Side-chain changes in a minibinder for an Rrf2 family regulator

Our target was an Rrf2 family transcriptional regulator from Bacilli.

Target sequence: MKFSNAFIQSIAIVVMLAELPKDIQLKSYEISSKMGVSHSYLQKIAKKLKDANIIDSEASKNGGYSLSKAPNEISFLDLFVAIETNDSFVKKGNYEIIHNMFDSKELILEYGELSRSILQKAEINFKNTLSHHLISEVIPKDKNGNYLKINWKDH

Starting binder sequence: SILETLSSDAWDDLFDEFAQHLQALRRLAKKASKSEVRAAFAEVRKIMIARARQTFEDNGLELTDDILNEFKNILDEDLGIILDEMN

Every structure and outcome here came from computation, with nothing measured at the bench.

The first design made the change I81F in helix 3 of the binder, where isoleucine rested against the target's H39. The I81F variant showed essentially unchanged predicted binding. Phenylalanine kept that contact and also reached the target's Y29, but touching another aromatic ring apparently added little. The starting sequence remained the template, meaning the best design so far, on which the next change was made.

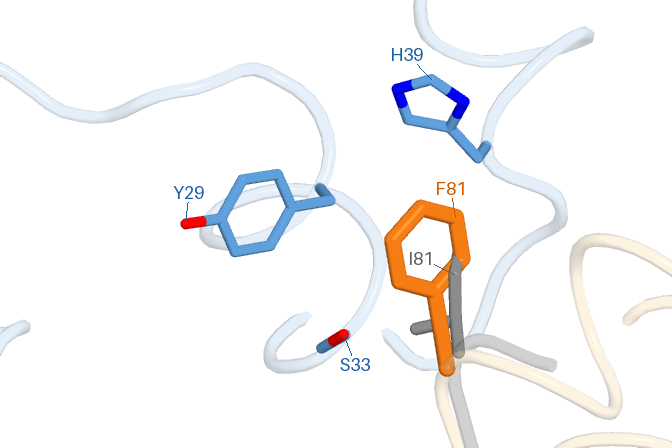
I81F near the target's Y29, S33 and H39, with the old side chain gray, the new one orange and target residues blue. Here and below, any dashes link polar atoms that lie close in one sampled model; a bond that most other predictions lack is treated as absent in the text.

Next came L3W, in a loop near the binder's N-terminus, where leucine lay against the target's K44. The variant's predicted affinity was higher than the template's. Tryptophan still met K44 and extended over S40 and Y41 of the same target helix. Its broad ring probably covered surface that leucine was too small to reach. L3W went into the template.

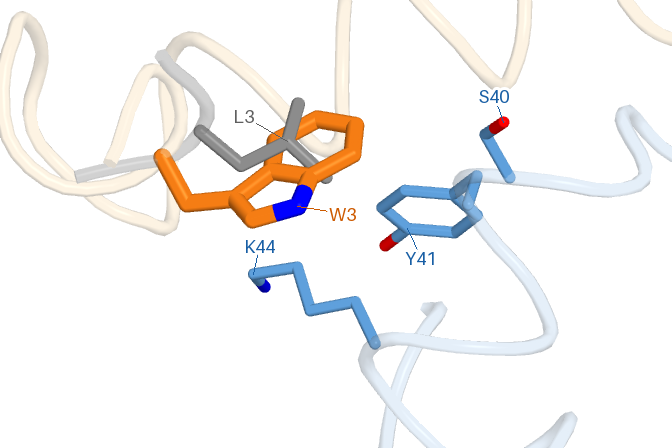
L3W beside the target's S40, Y41 and K44.

D12V changed an aspartate in binder helix 1 that, in this template, hydrogen-bonded to the target's Y41. With D12V, the binder's modelled hold loosened greatly. Valine only grazed the target's N5, A6 and Y41. Its side chain cannot form hydrogen bonds, so it likely left polar groups there without a partner. The template kept D12.

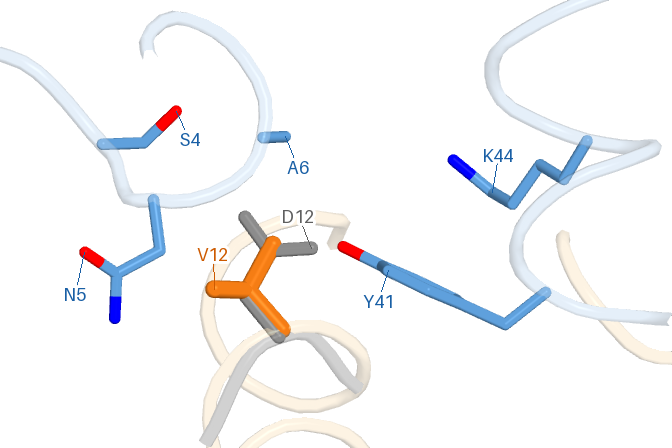
D12V among the target's S4, N5, A6, Y41 and K44.

D9E lengthened an acidic side chain in binder helix 1 that had no lasting contact with the target. The variant showed about the same computed binding as the template. Glutamate found no steady partner either, which was presumably why the extra length made no difference. The change was not kept.

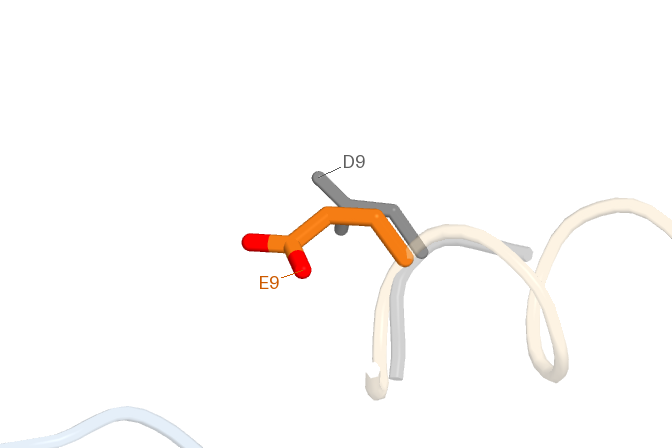
D9E, with no target residue near enough to be drawn.

D16E made the same substitution further along that helix, where aspartate leaned on the target's N5. The predicted affinity seemed to match the template's. Glutamate stayed against N5, hydrogen-bonded to it and formed a salt bridge with the target's K2. Those added contacts did not account for the level result, though the cost of ordering and desolvating a flexible, charged side chain may have offset them. The template stayed as it was.

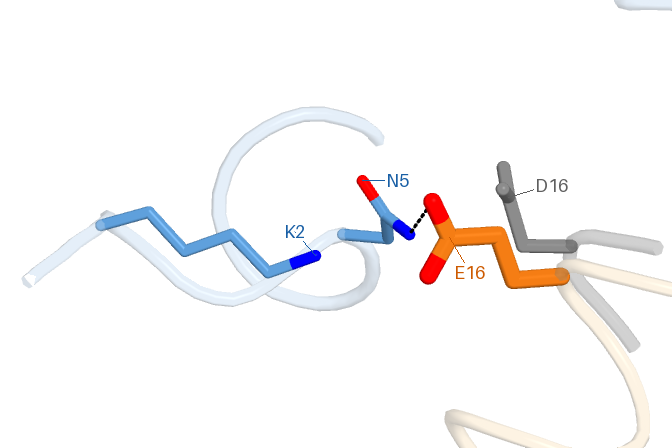
D16E with the target's K2 and N5.

S8D replaced a serine in binder helix 1 that only brushed the target's K44 and K48. With S8D, the binder's predicted hold tightened. Aspartate formed salt bridges with both lysines. They sat about a turn apart on a target helix, making a positive patch that a carboxylate probably suited better than a neutral hydroxyl. S8D joined L3W in the template.

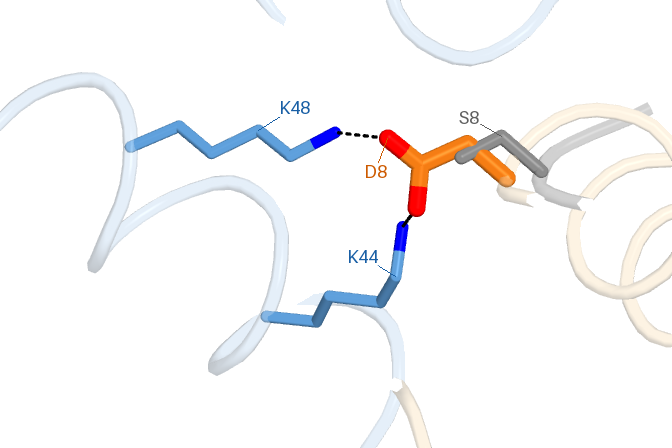
S8D facing the target's K44 and K48.

D16H took us back to binder position 16, where the aspartate now both touched the target's N5 and hydrogen-bonded to it. The D16H variant showed improved binding in the prediction. Histidine made the same kinds of contact, and the visible difference lay a turn away: the binder's D12 settled against N5 and gained hydrogen bonds to its backbone and side chain. Removing a nearby negative charge may have helped D12 take up that position. D16H was carried forward.

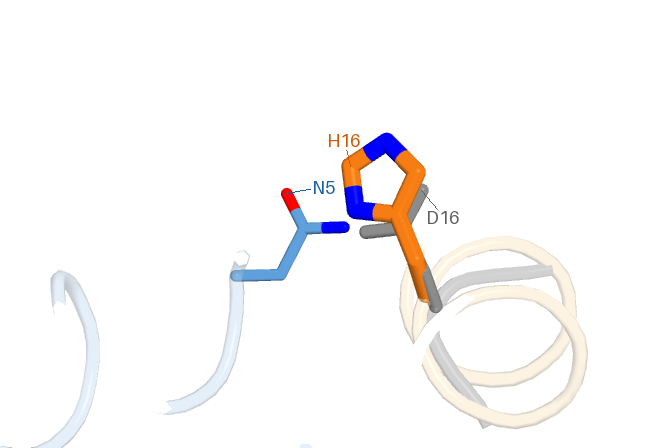
D16H next to the target's N5.

R26K exchanged one positive residue for another in binder helix 1, where arginine lay against the target's S33 and hydrogen-bonded to it. Seemingly, the computed affinity was the same as the template's. Lysine hydrogen-bonded to both the side chain and the backbone of S33, suggesting that either long hydrogen-bond donor could serve. The template retained R26.

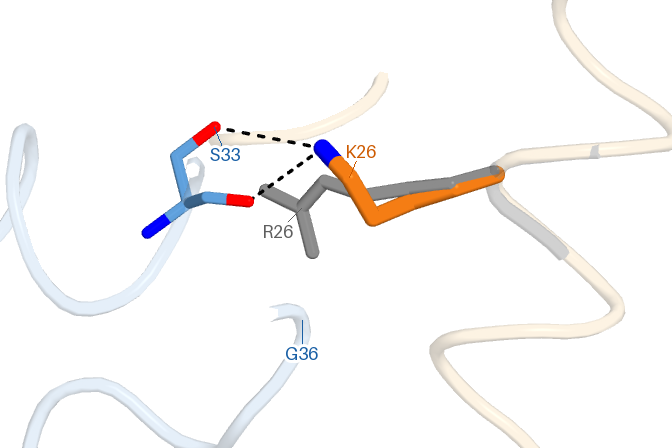
R26K near the target's S33 and G36.

D12T put threonine at binder position 12. By this stage the aspartate sat against the target's S4 and N5, with hydrogen bonds to the backbone of N5 and A6 and to the side chains of N5 and Y41. With D12T, the predicted hold weakened sharply. Threonine still touched N5 and bonded to Y41, but the rest of the network was gone. Taken with valine, this suggested that the site called for a carboxylate, which can accept hydrogen bonds from several directions, and that a lone hydroxyl was a poor substitute. D12 stayed.

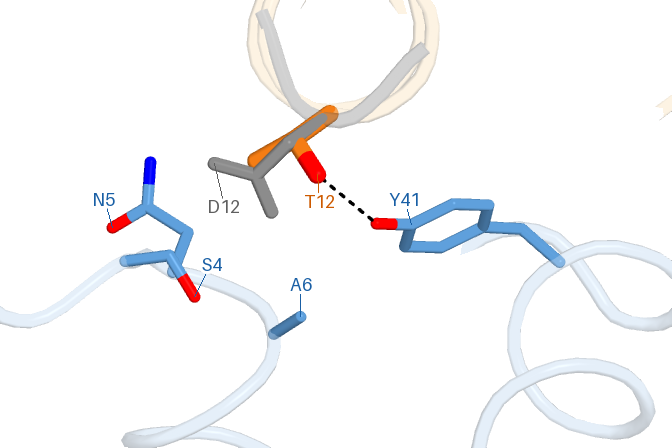
D12T among the target's S4, N5, A6 and Y41.

H16N replaced the binder histidine that touched and hydrogen-bonded to the target's N5. The variant showed no real change in modelled binding. Asparagine remained against N5 without the hydrogen bond, so that bond looked dispensable. Since asparagine is close to a neutral version of aspartate, the result also fitted the idea that losing the charge was what had helped. The template kept H16.

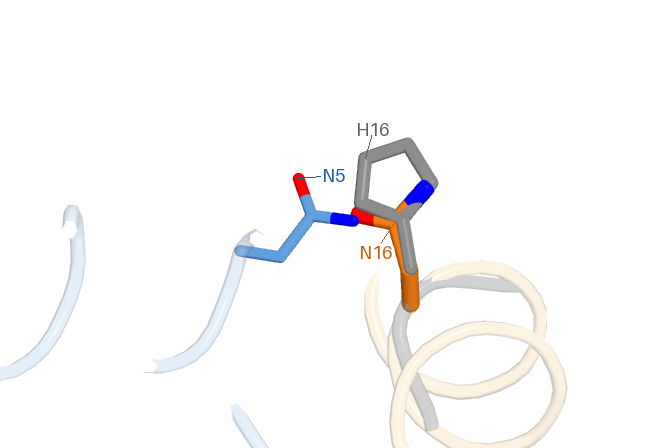
H16N beside the target's N5.

H16Y put a larger ring in place of the same histidine, the partner of the target's N5. The expected affinity came out level with the template's. Tyrosine also rested on N5 without a hydrogen bond. The position appeared to have room for side chains of quite different sizes, and the template was left alone.

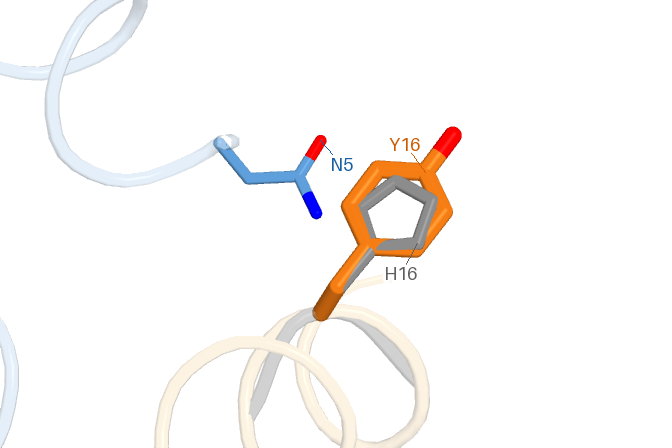
H16Y beside the target's N5.

F18Y added a hydroxyl to a ring in binder helix 1 that contacted the target's S38. With F18Y, the binder's computed hold was about the same. Tyrosine preserved the S38 contact and made no new bond to the target, so the ring common to both residues probably did the work. F18 remained.

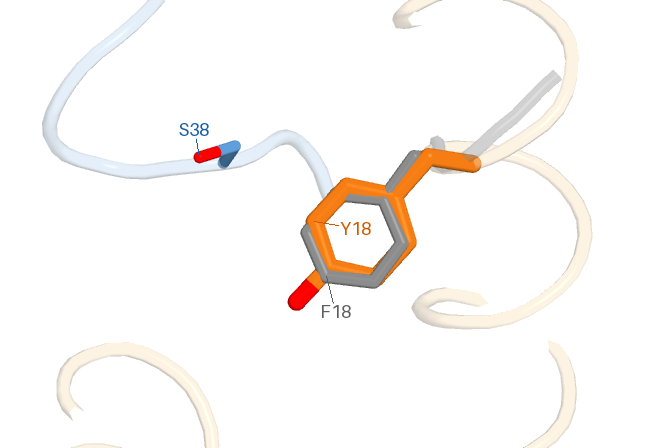
F18Y next to the target's S38.

D78L brought us over to binder helix 3. This aspartate sat against the target's S38 and hydrogen-bonded to that serine and to the backbone of the target's H39. The D78L variant showed greatly reduced predicted binding. The complex could not be modelled reliably, so we cannot say what leucine touched. The aspartate had met the target just where a loop turned into a helix, a place where exposed backbone NH groups often welcome a carboxylate. Leucine offered no acceptor, a likely reason for the loss. The template kept D78.

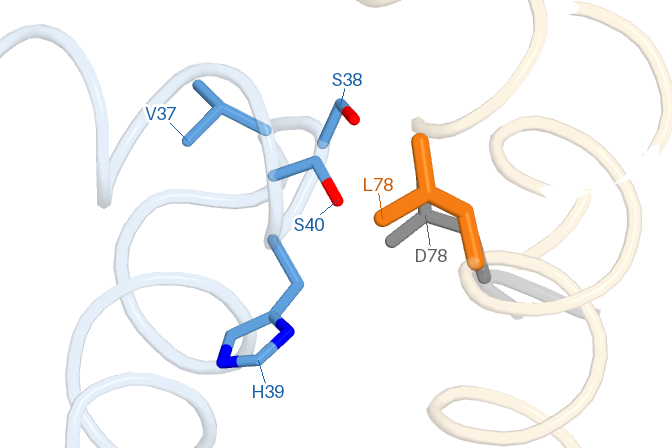
D78L laid onto the template's pose, with the target's V37, S38, H39 and S40.

H16Q placed glutamine at binder position 16, where histidine had its contact and hydrogen bond with the target's N5. The predicted affinity appeared no different from the template's. Glutamine touched N5 without bonding to it. Asparagine, tyrosine and glutamine had thus all matched histidine, whereas glutamate, on an earlier template, had only matched aspartate. Charge seemed to matter more than shape here. H16 was retained.

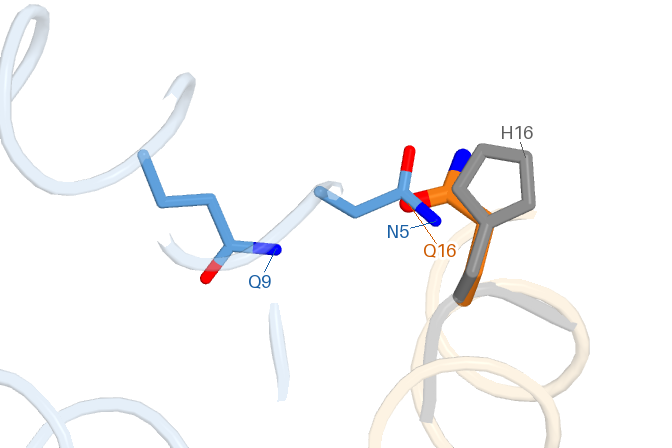
H16Q near the target's N5 and Q9.

F15W enlarged an aromatic residue in binder helix 1 that nestled against the target's S38 and Y41. With F15W, the modelled hold loosened. Tryptophan touched the same residues, but the binder's D12 lost its hydrogen bond to Y41. The bigger ring may have nudged those partners out of alignment, which reminds us to look at a changed residue's neighbours too. F15 stayed in the template.

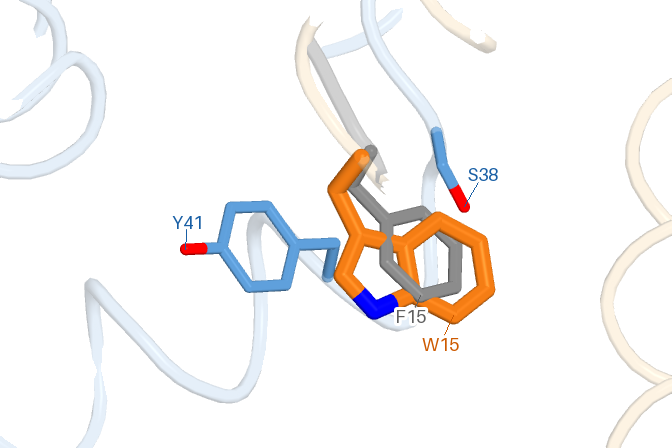
F15W against the target's S38 and Y41.

L22W changed a leucine in binder helix 1 that fitted against the target's loop residues V37 and S38. The variant showed much weaker predicted binding. Tryptophan touched the target's G36 and S38 and no longer V37, while the hydrogen bond from the binder's R26 moved from the side chain of the target's S33 to its backbone. The ring was probably too bulky for leucine's place and disturbed the fit along the loop. The change was dropped.

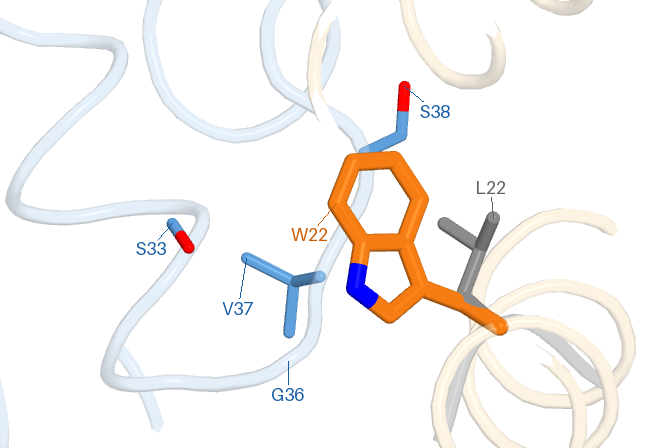
L22W with the target's S33, G36, V37 and S38.

The best design overall therefore carried L3W, S8D and D16H. It was predicted to bind far better than the starting sequence, and its interface was modelled with confidence.

Final binder sequence: SIWETLSDDAWDDLFHEFAQHLQALRRLAKKASKSEVRAAFAEVRKIMIARARQTFEDNGLELTDDILNEFKNILDEDLGIILDEMN

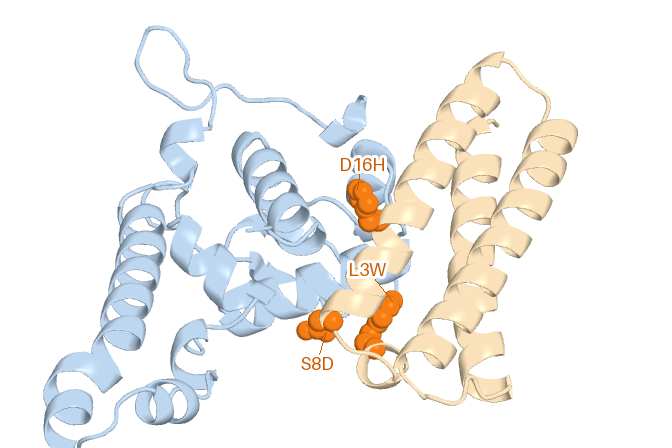
The whole final complex, with the target pale blue, the binder pale orange and the side chains changed by L3W, S8D and D16H as orange spheres.

So what did this target want from a binder? The predictions strongly favored aspartates at binder positions 12 and 78, the first bonding to the target's N5, A6 and Y41, the second to its S38 and H39. They also favored a broad aromatic ring at binder position 3, over the target's S40, Y41 and K44, and a negative charge at position 8, opposite its K44 and K48. At binder position 16 they preferred a largely uncharged side chain, with histidine, asparagine, glutamine and tyrosine about equal. The changes tried at binder positions 9, 18, 26 and 81 made little difference.

Around the target's V37, S38 and Y41, the predictions favored hydrophobic side chains of the existing size, phenylalanine at binder position 15 and leucine at 22. They argued against tryptophan at either place, especially 22, against an acidic residue at 16, and against giving up the carboxylates at 12 and 78 that engaged the target's backbone.